The target is a bacterial cyclic-phosphate processing Receiver domain-containing protein.

Target sequence: MKIFLDDERVPPKDWTLVRWPNEAIELLKTEKVSIISLDHDLGNDEKGTGYDVILWIEEAVATTNYDPPQILVHSANTSARQKMQAGILNINRLLKLRA

Starting nanobody, numbered sequentially along the chain: QVQLVESGGGLVQAGGSLRLSCAVSGRTISDSIMGWFRQAPGKEREFVAGINVIIDDTYVADSAKGRFTISRDNAKNSVYLQMDSLKPEDTALYYCAATLKNLGSADLPEEEYEYWGQGTQVTVSS

Structure prediction before any mutation:
């Protein structure tokens, strides 16, 4: 399953559109997601941002044997992209340390 | 072996246009993040534009936003940088770069790119 977290954009062909971070996290818990692409700004900060998904994945990798999907970012927000990219690199580092 | 070959550079008047091409051999670009960087004399190399080919997501640096467009042609295994409204400050050696570790965004830090071309010179006269 390939999931696309966004509030406005049309997902790539054969990808599943997901609207909110908690919905994305519930799918990630199934461990059937092979790839996820994250927007940051989802239109209501009380329901979270794409960064919340990265934080959840990081915690799961740090504290369990969770096997994360491939993680991509498609946000137009420059500072958010940098923050999310740093989080993804940290998840990758944590995975290497578990080996 | 993976090779990147840039073409399309040259001398152009301010306000003019150029289209840079980056032909990739040795593997398909369909799963890649591709980027364009540039280095002016006496300056550090800087990001210009990137594309995540998996999701067709593009990002253009603020200095080039609205003037430069990155695109790809999977059938030709190539990426392009369309440069419009060129300014003398766009004068630089332009590099195509690629990574097969498609993790994150289209504007990856320079050190995340595994493969680099030789560069093509763009000179914008006033």
């Amino acid at each position: 399953m390939k999931i696309f977290l966004d509030d406005e954009r049309v997902p790539p062909k054969d990808w599943t559109l997901v609207r909110w971070p908690n919905e994305a996290i519930e799918l990630l818990k199934t461990e059937k997601v092979s790839i996820i692409s994250l927007d940051h700004d989802l239109g209501n900060d009380e329901k979270g941002t794409g960064y919340d998904v990265i934080l959840w994945i990081e915690e799961a990798v740090a504290t369990t044997n969770y096997d994360p999907p491939q993680i991509l970012v498609h946000s137009a927000n420059t500072s958010a992209r940098q923050k999310m990219q740093a989080g993804i690199l940290n998840i990758n580092r944590l995975l290497k340390l578990r080996a | 072996q993976v090779q990147l070959v840039e073409s399309g550079g040259g001398l152009v008047q301010a306000g003019g246009s150029l289209r840079l091409s980056c032909a990739v051999s040795g593997r398909t670009i369909s799963d890649s993040i591709m980027g364009w960087f540039r280095q002016a004399p006496g300056k550090e190399r800087e990001f210009v534009a990137g594309i995540n080919v998996i999701i067709d997501d593009t990002y253009v640096a603020d200095s080039a936003k609205g003037r430069f467009t990155i695109s790809r042609d999977n059938a030709k295994n190539s990426v392009y940088l369309q440069m419009d409204s060129l300014k003398p400050e766009d004068t630089a050696l332009y590099y195509c770069a690629a990574t097969l570790k498609n993790l994150g965004s289209a504007d990856l830090p320079e050190e995340e790119y595994e493969y680099w071309g030789q560069g093509t010179q763009v000179t914008v006269s006033s």

Every structure and effect described here comes from computational prediction, not measurement.

## Round 1: S105→V and A106→G

Predicted affinity fell sharply when the binder's CDR3 took S105→V and A106→G. S105 had rested against target V73 and made a backbone hydrogen bond to Q85, while A106 only grazed target R81. The variant could not be placed reliably. Valine's branching or glycine's flexibility may have disturbed the loop, and the running best was unchanged.

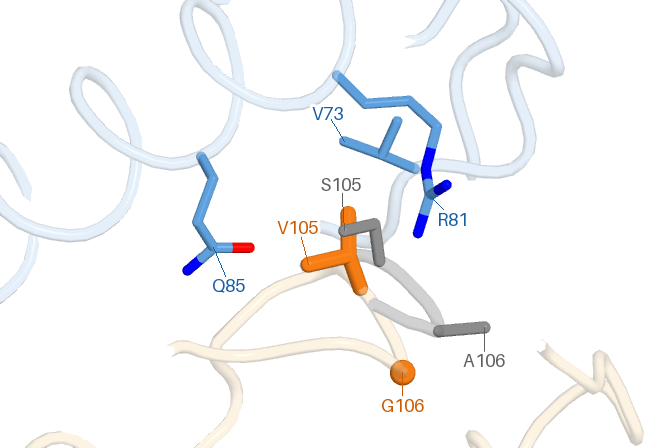
S105→V and A106→G near target V73, R81 and Q85, with old side chains gray, new ones orange and target residues blue. Only one of the repeated predictions is pictured each time, with dashes for its possible hydrogen bonds; only those that persist from model to model count as bonds in the text.

## Round 2: N102→S and G104→R

N102→S with G104→R, both in CDR3, appeared to hurt modelled binding badly. N102 had made a backbone hydrogen bond to target Q70, and G104 had paired backbone to backbone with the target strand at I71 and V73. No dependable complex emerged, and both were dropped. Such close pairing plausibly leaves no room for arginine, though the serine may also have contributed.

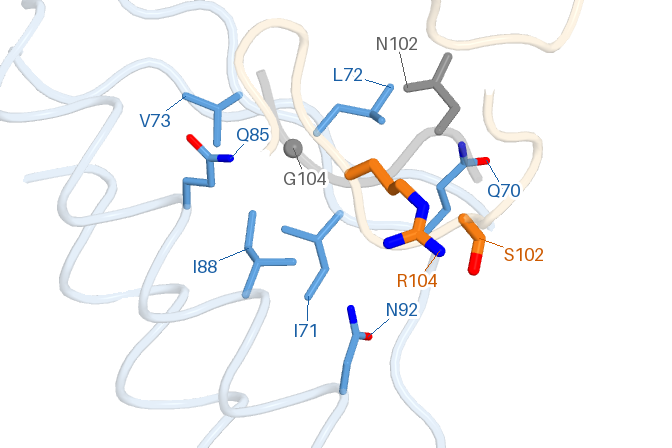
N102→S and G104→R beside target Q70–V73, Q85, I88 and N92.

## Round 3: L108→S

With L108→S in CDR3, the binder's predicted hold loosened greatly. Leucine had lain against Q85 on a target helix, whereas the serine variant found no convincing position. A small polar residue probably could not replace leucine's nonpolar bulk, whether against the helix or within the loop. Leucine stayed.

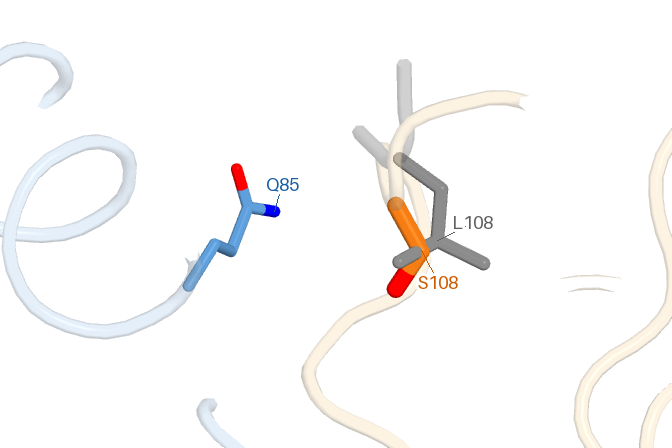
L108→S next to target Q85.

## Round 4: D57→H and Y59→N

Placed in CDR2 of the running best, D57→H and Y59→N seemed inconsequential for predicted binding. D57 had touched target H74 and formed a salt bridge with R81; histidine lost the bridge but kept the H74 contact and hydrogen-bonded to its backbone. Y59 had leaned on target R81 and hydrogen-bonded to T78; asparagine stayed against R81 and bonded to it instead. The exchanges may have cancelled out, and neither substitution was kept.

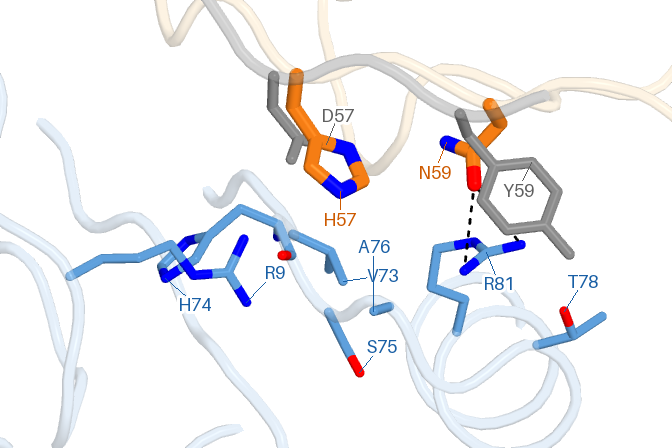
D57→H and Y59→N among target R9, H74, T78 and R81.

## Round 5: N102→H and P109→T

Computed affinity for the N102→H, P109→T variant dropped steeply. Beforehand, N102 had its backbone bond to target Q70, and P109, further along CDR3, just brushed target Q85. Afterwards the binding mode was uncertain. A larger ring at 102 or the loss of proline's rigidity could have been responsible, and both substitutions were discarded.

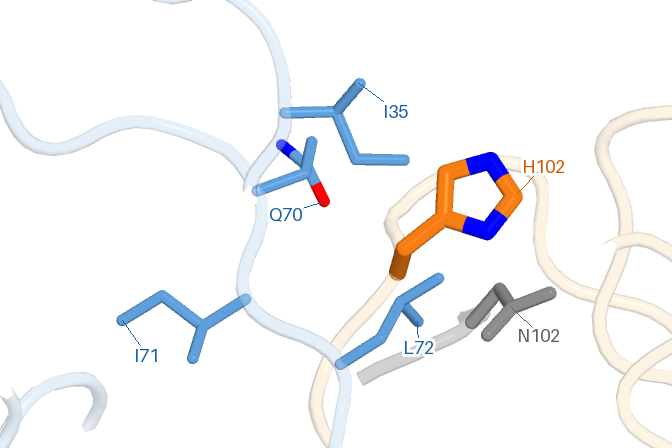
N102→H near target I35, Q70, I71 and L72.

## Round 6: N102→E

On its own, N102→E looked harmful to predicted binding. The arrangement that bonded N102 to target Q70 gave way to an unreliable placement. Glutamate can make the same backbone bond, so I suspect its length or charge fitted poorly beside this strand. Asparagine remained.

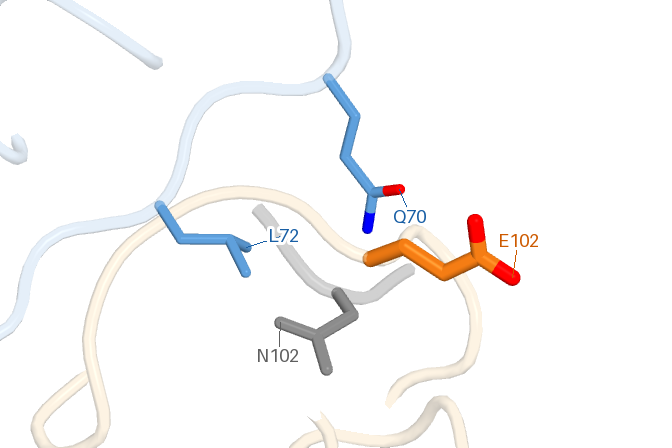
N102→E beside target Q70 and L72.

## Round 7: L103→R

With L103→R in CDR3, the modelled grip tightened. Leucine had touched target N92 and made a backbone hydrogen bond to Q85; arginine kept only the N92 contact, so the contacts did not explain the gain. A long chain with a charged tip may suit this polar spot on the helix. This became the running best.

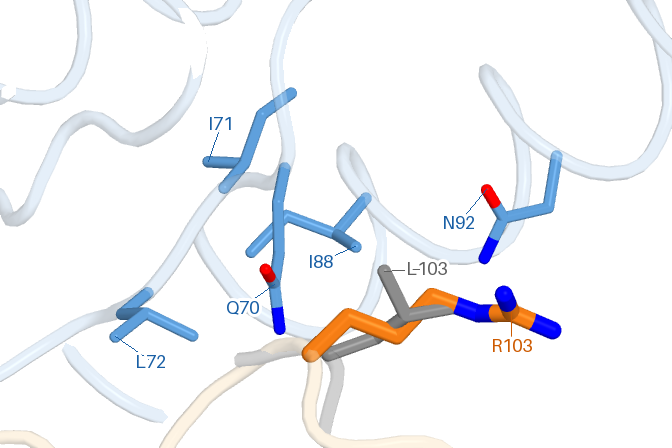
L103→R near target Q70–L72, I88 and N92.

## Round 8: N102→V and R103→N

Introduced together, N102→V and R103→N seemed unfavorable to computed binding. Valine preserved the backbone bond to target Q70. Asparagine at 103 left target N92, touching I88 and hydrogen-bonding to the I71 backbone, while binder I55 gained contact with target H74. The added contacts evidently did not compensate for losing arginine's reach, the asparagine at 102, or both. The pair was rejected.

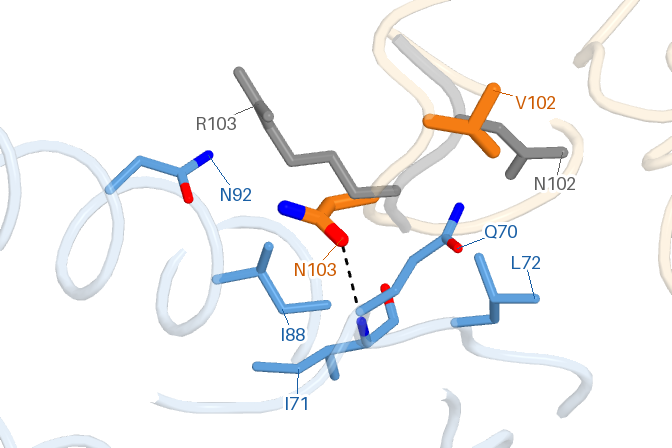
N102→V and R103→N among target Q70–L72, I88 and N92.

## Round 9: R103→L and L108→T

Predicted affinity with R103→L and L108→T went down heavily. R103 had met target N92 and L108 had met Q85, but the variant had no trustworthy docking. Since leucine at 103 had been compatible with the starting complex, the lost placement pointed to threonine, the second small polar residue to fare poorly at 108. Neither was retained.

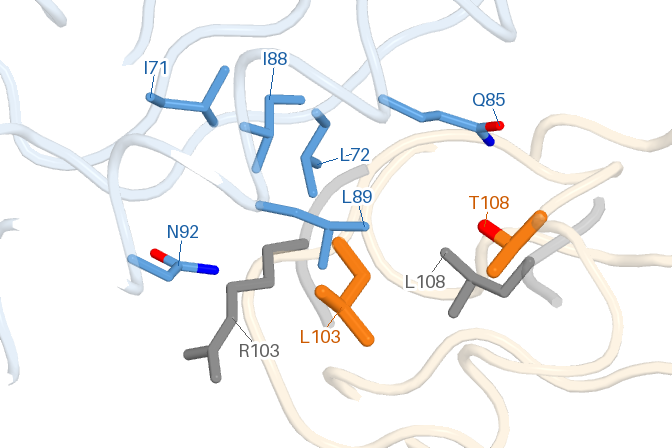
R103→L and L108→T near target Q85, I88, L89 and N92.

## Round 10: N102→W and E112→M

The CDR3 pair N102→W and E112→M appeared very damaging to modelled binding. N102 had bonded to target Q70, and E112 had only skimmed L89. The variant's position was unresolved, and it was set aside. Crowding by tryptophan beside the strand was plausible, but could not be separated from the loss of glutamate's charge.

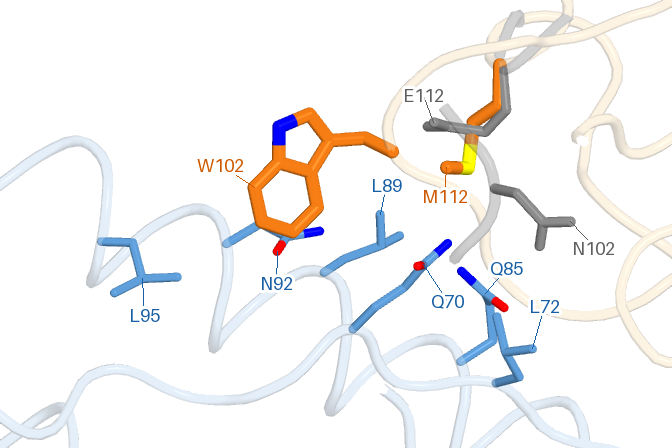
N102→W and E112→M, laid onto the earlier design's pose, near target Q70, L72, L89 and N92.

## Round 11: Y59→I

With Y59→I in CDR2, the predicted hold grew firmer. Isoleucine gave up tyrosine's hydrogen bond to target T78 but stayed against R81, which binder S105 now also touched. That bond was apparently dispensable, and a compact nonpolar side chain may fit better along R81's aliphatic stem. I59 joined R103 in the running best.

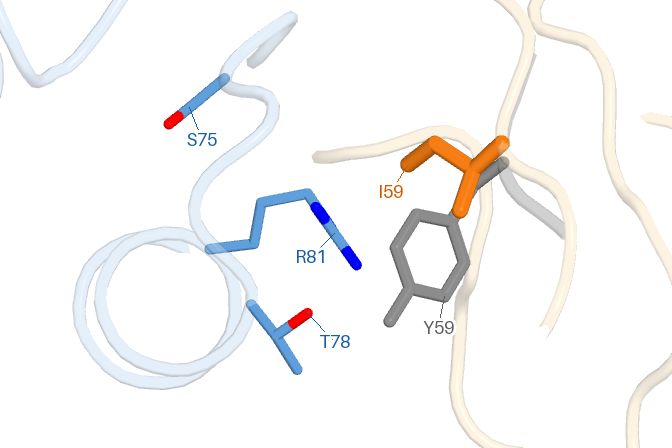
Y59→I beside target S75, T78 and R81.

## Round 12: K101→R and R103→I

In the running best, the CDR3 substitutions K101→R and R103→I seemed to weaken computed binding. K101 had no consistent partner, whereas arginine brought its positive charge near target K96. R103 had by now spanned target I88 and N92, but isoleucine reached only I88. Repulsion, shorter reach or both could explain the decline, and neither substitution was kept.

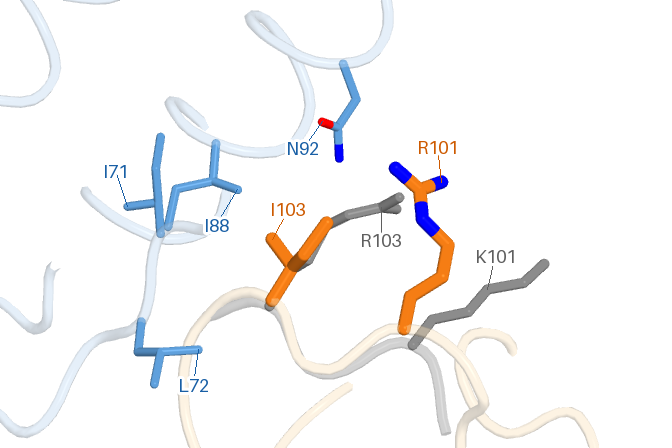
R103→I and K101→R, with target I71, L72, I88 and N92 drawn.

## Round 13: T99→D and S105→P

Predicted affinity rose for the variant with T99→D and S105→P in CDR3. Neither residue at 99 made lasting contact with the target. Proline kept serine's contacts with target V73 and R81 and lay against Q85 in place of the backbone hydrogen bond. Its ring may have braced the loop between strand and helix, though aspartate could have helped indirectly. Both were carried forward.

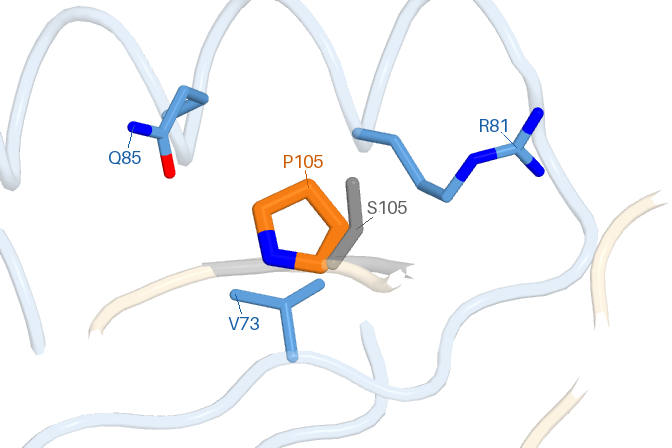
S105→P among target V73, R81 and Q85.

## Round 14: P105→I

P105→I alone appeared to cost a great deal of modelled affinity. Isoleucine touched target V73, R81 and Q85 as proline had, and both it and binder R103 gained backbone hydrogen bonds to Q85. However, binder D57 lost a salt bridge it had acquired with target R9, and binder D107 no longer packed against R81. A branched side chain probably shifted the fit here, which would agree with the earlier valine result. Proline stayed.

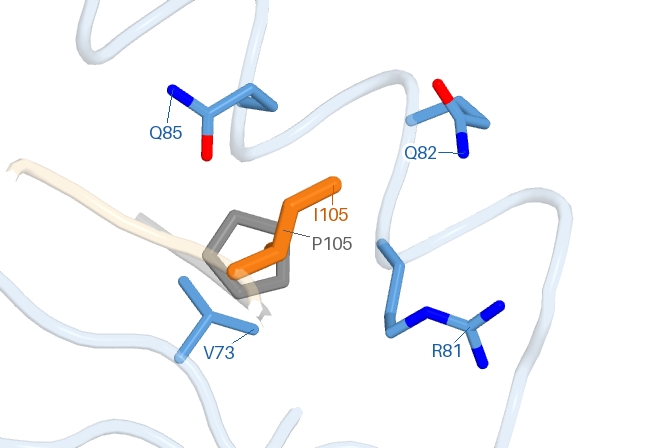
P105→I among target V73, R81, Q82 and Q85.

## Round 15: N52→I and L100→F

With N52→I in CDR2 and L100→F in CDR3, the computed hold strengthened. Position 52 still met target L72, now as a nonpolar partner for that leucine, while neither residue at 100 engaged the target consistently. Binder K101 gained a backbone hydrogen bond to target Q70, although binder I54 and I55 lost contact with target L72 and S37, respectively. Better hydrophobic matching or a reshaped CDR3 could have been responsible, and both substitutions entered the running best.

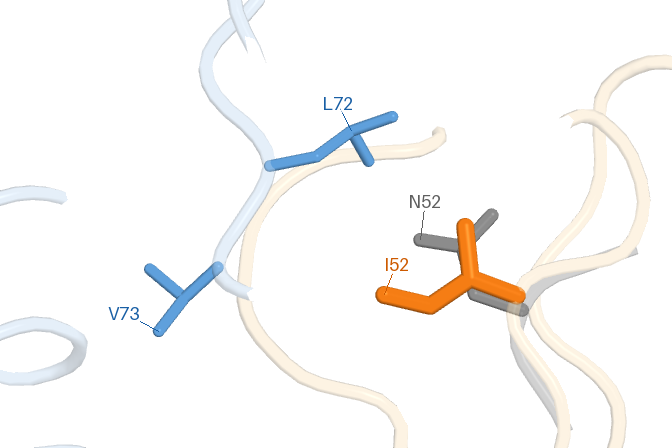
N52→I beside target L72 and V73.

## Round 16: I33→D and N102→G

Combining I33→D in CDR1 with N102→G seemed strongly unfavorable to predicted binding. I33 had only grazed target L72, and N102 by then lightly touched target I35 and Q70–L72. The variant had no reliable placement and was discarded. A charge near L72 or a slacker CDR3 could each have unsettled it.

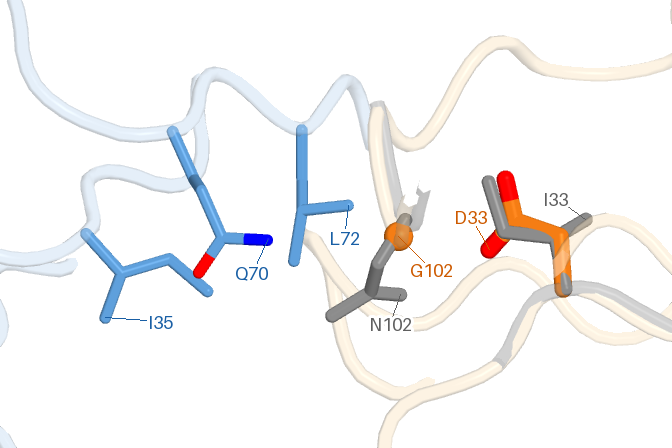
I33→D and N102→G, laid onto the earlier design's pose, near target I35, Q70 and L72.

## What the target favors

The best design came from round 15 and carried N52→I, Y59→I, T99→D, L100→F, L103→R and S105→P. It was predicted to bind far better than the start, with a confidently modelled interface.

Final sequence: QVQLVESGGGLVQAGGSLRLSCAVSGRTISDSIMGWFRQAPGKEREFVAGIIVIIDDTIVADSAKGRFTISRDNAKNSVYLQMDSLKPEDTALYYCAADFKNRGPADLPEEEYEYWGQGTQVTVSS

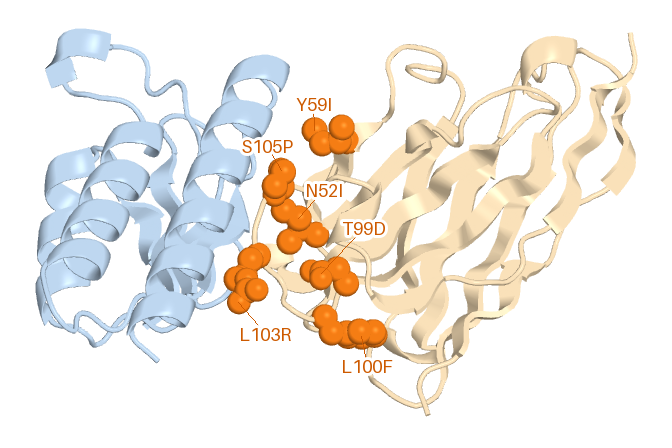
The final complex, with the target pale blue, the binder pale orange and side chains that differ from the start as orange spheres.

The predictions favor a CDR3 whose backbone bonds to the target strand, through K101 to Q70 and through G104 to I71 and V73. Along the target helix, they favor long, polar-tipped R103 against N92, compact P105 against V73, R81 and Q85, acidic D107 paired with R81, and P109 against Q85.

In CDR2, the favored surface is mostly nonpolar: I52 on target L72, I54 and I55 on W15, I55 also on P12 and H74, and I59 on R81. Binder D57 adds a salt bridge to target R9, though it appeared replaceable in an early paired change.

The predictions argue against small polar residues at binder 108, branched ones at 105 and, less certainly, bulk at 104 or shorter side chains at 103. N102 is best left alone, since every variant that replaced it fared worse, although only glutamate was tested singly. Extra hydrogen bonds were no guarantee of better predicted binding, and preserving the shape of CDR3 appeared to matter more.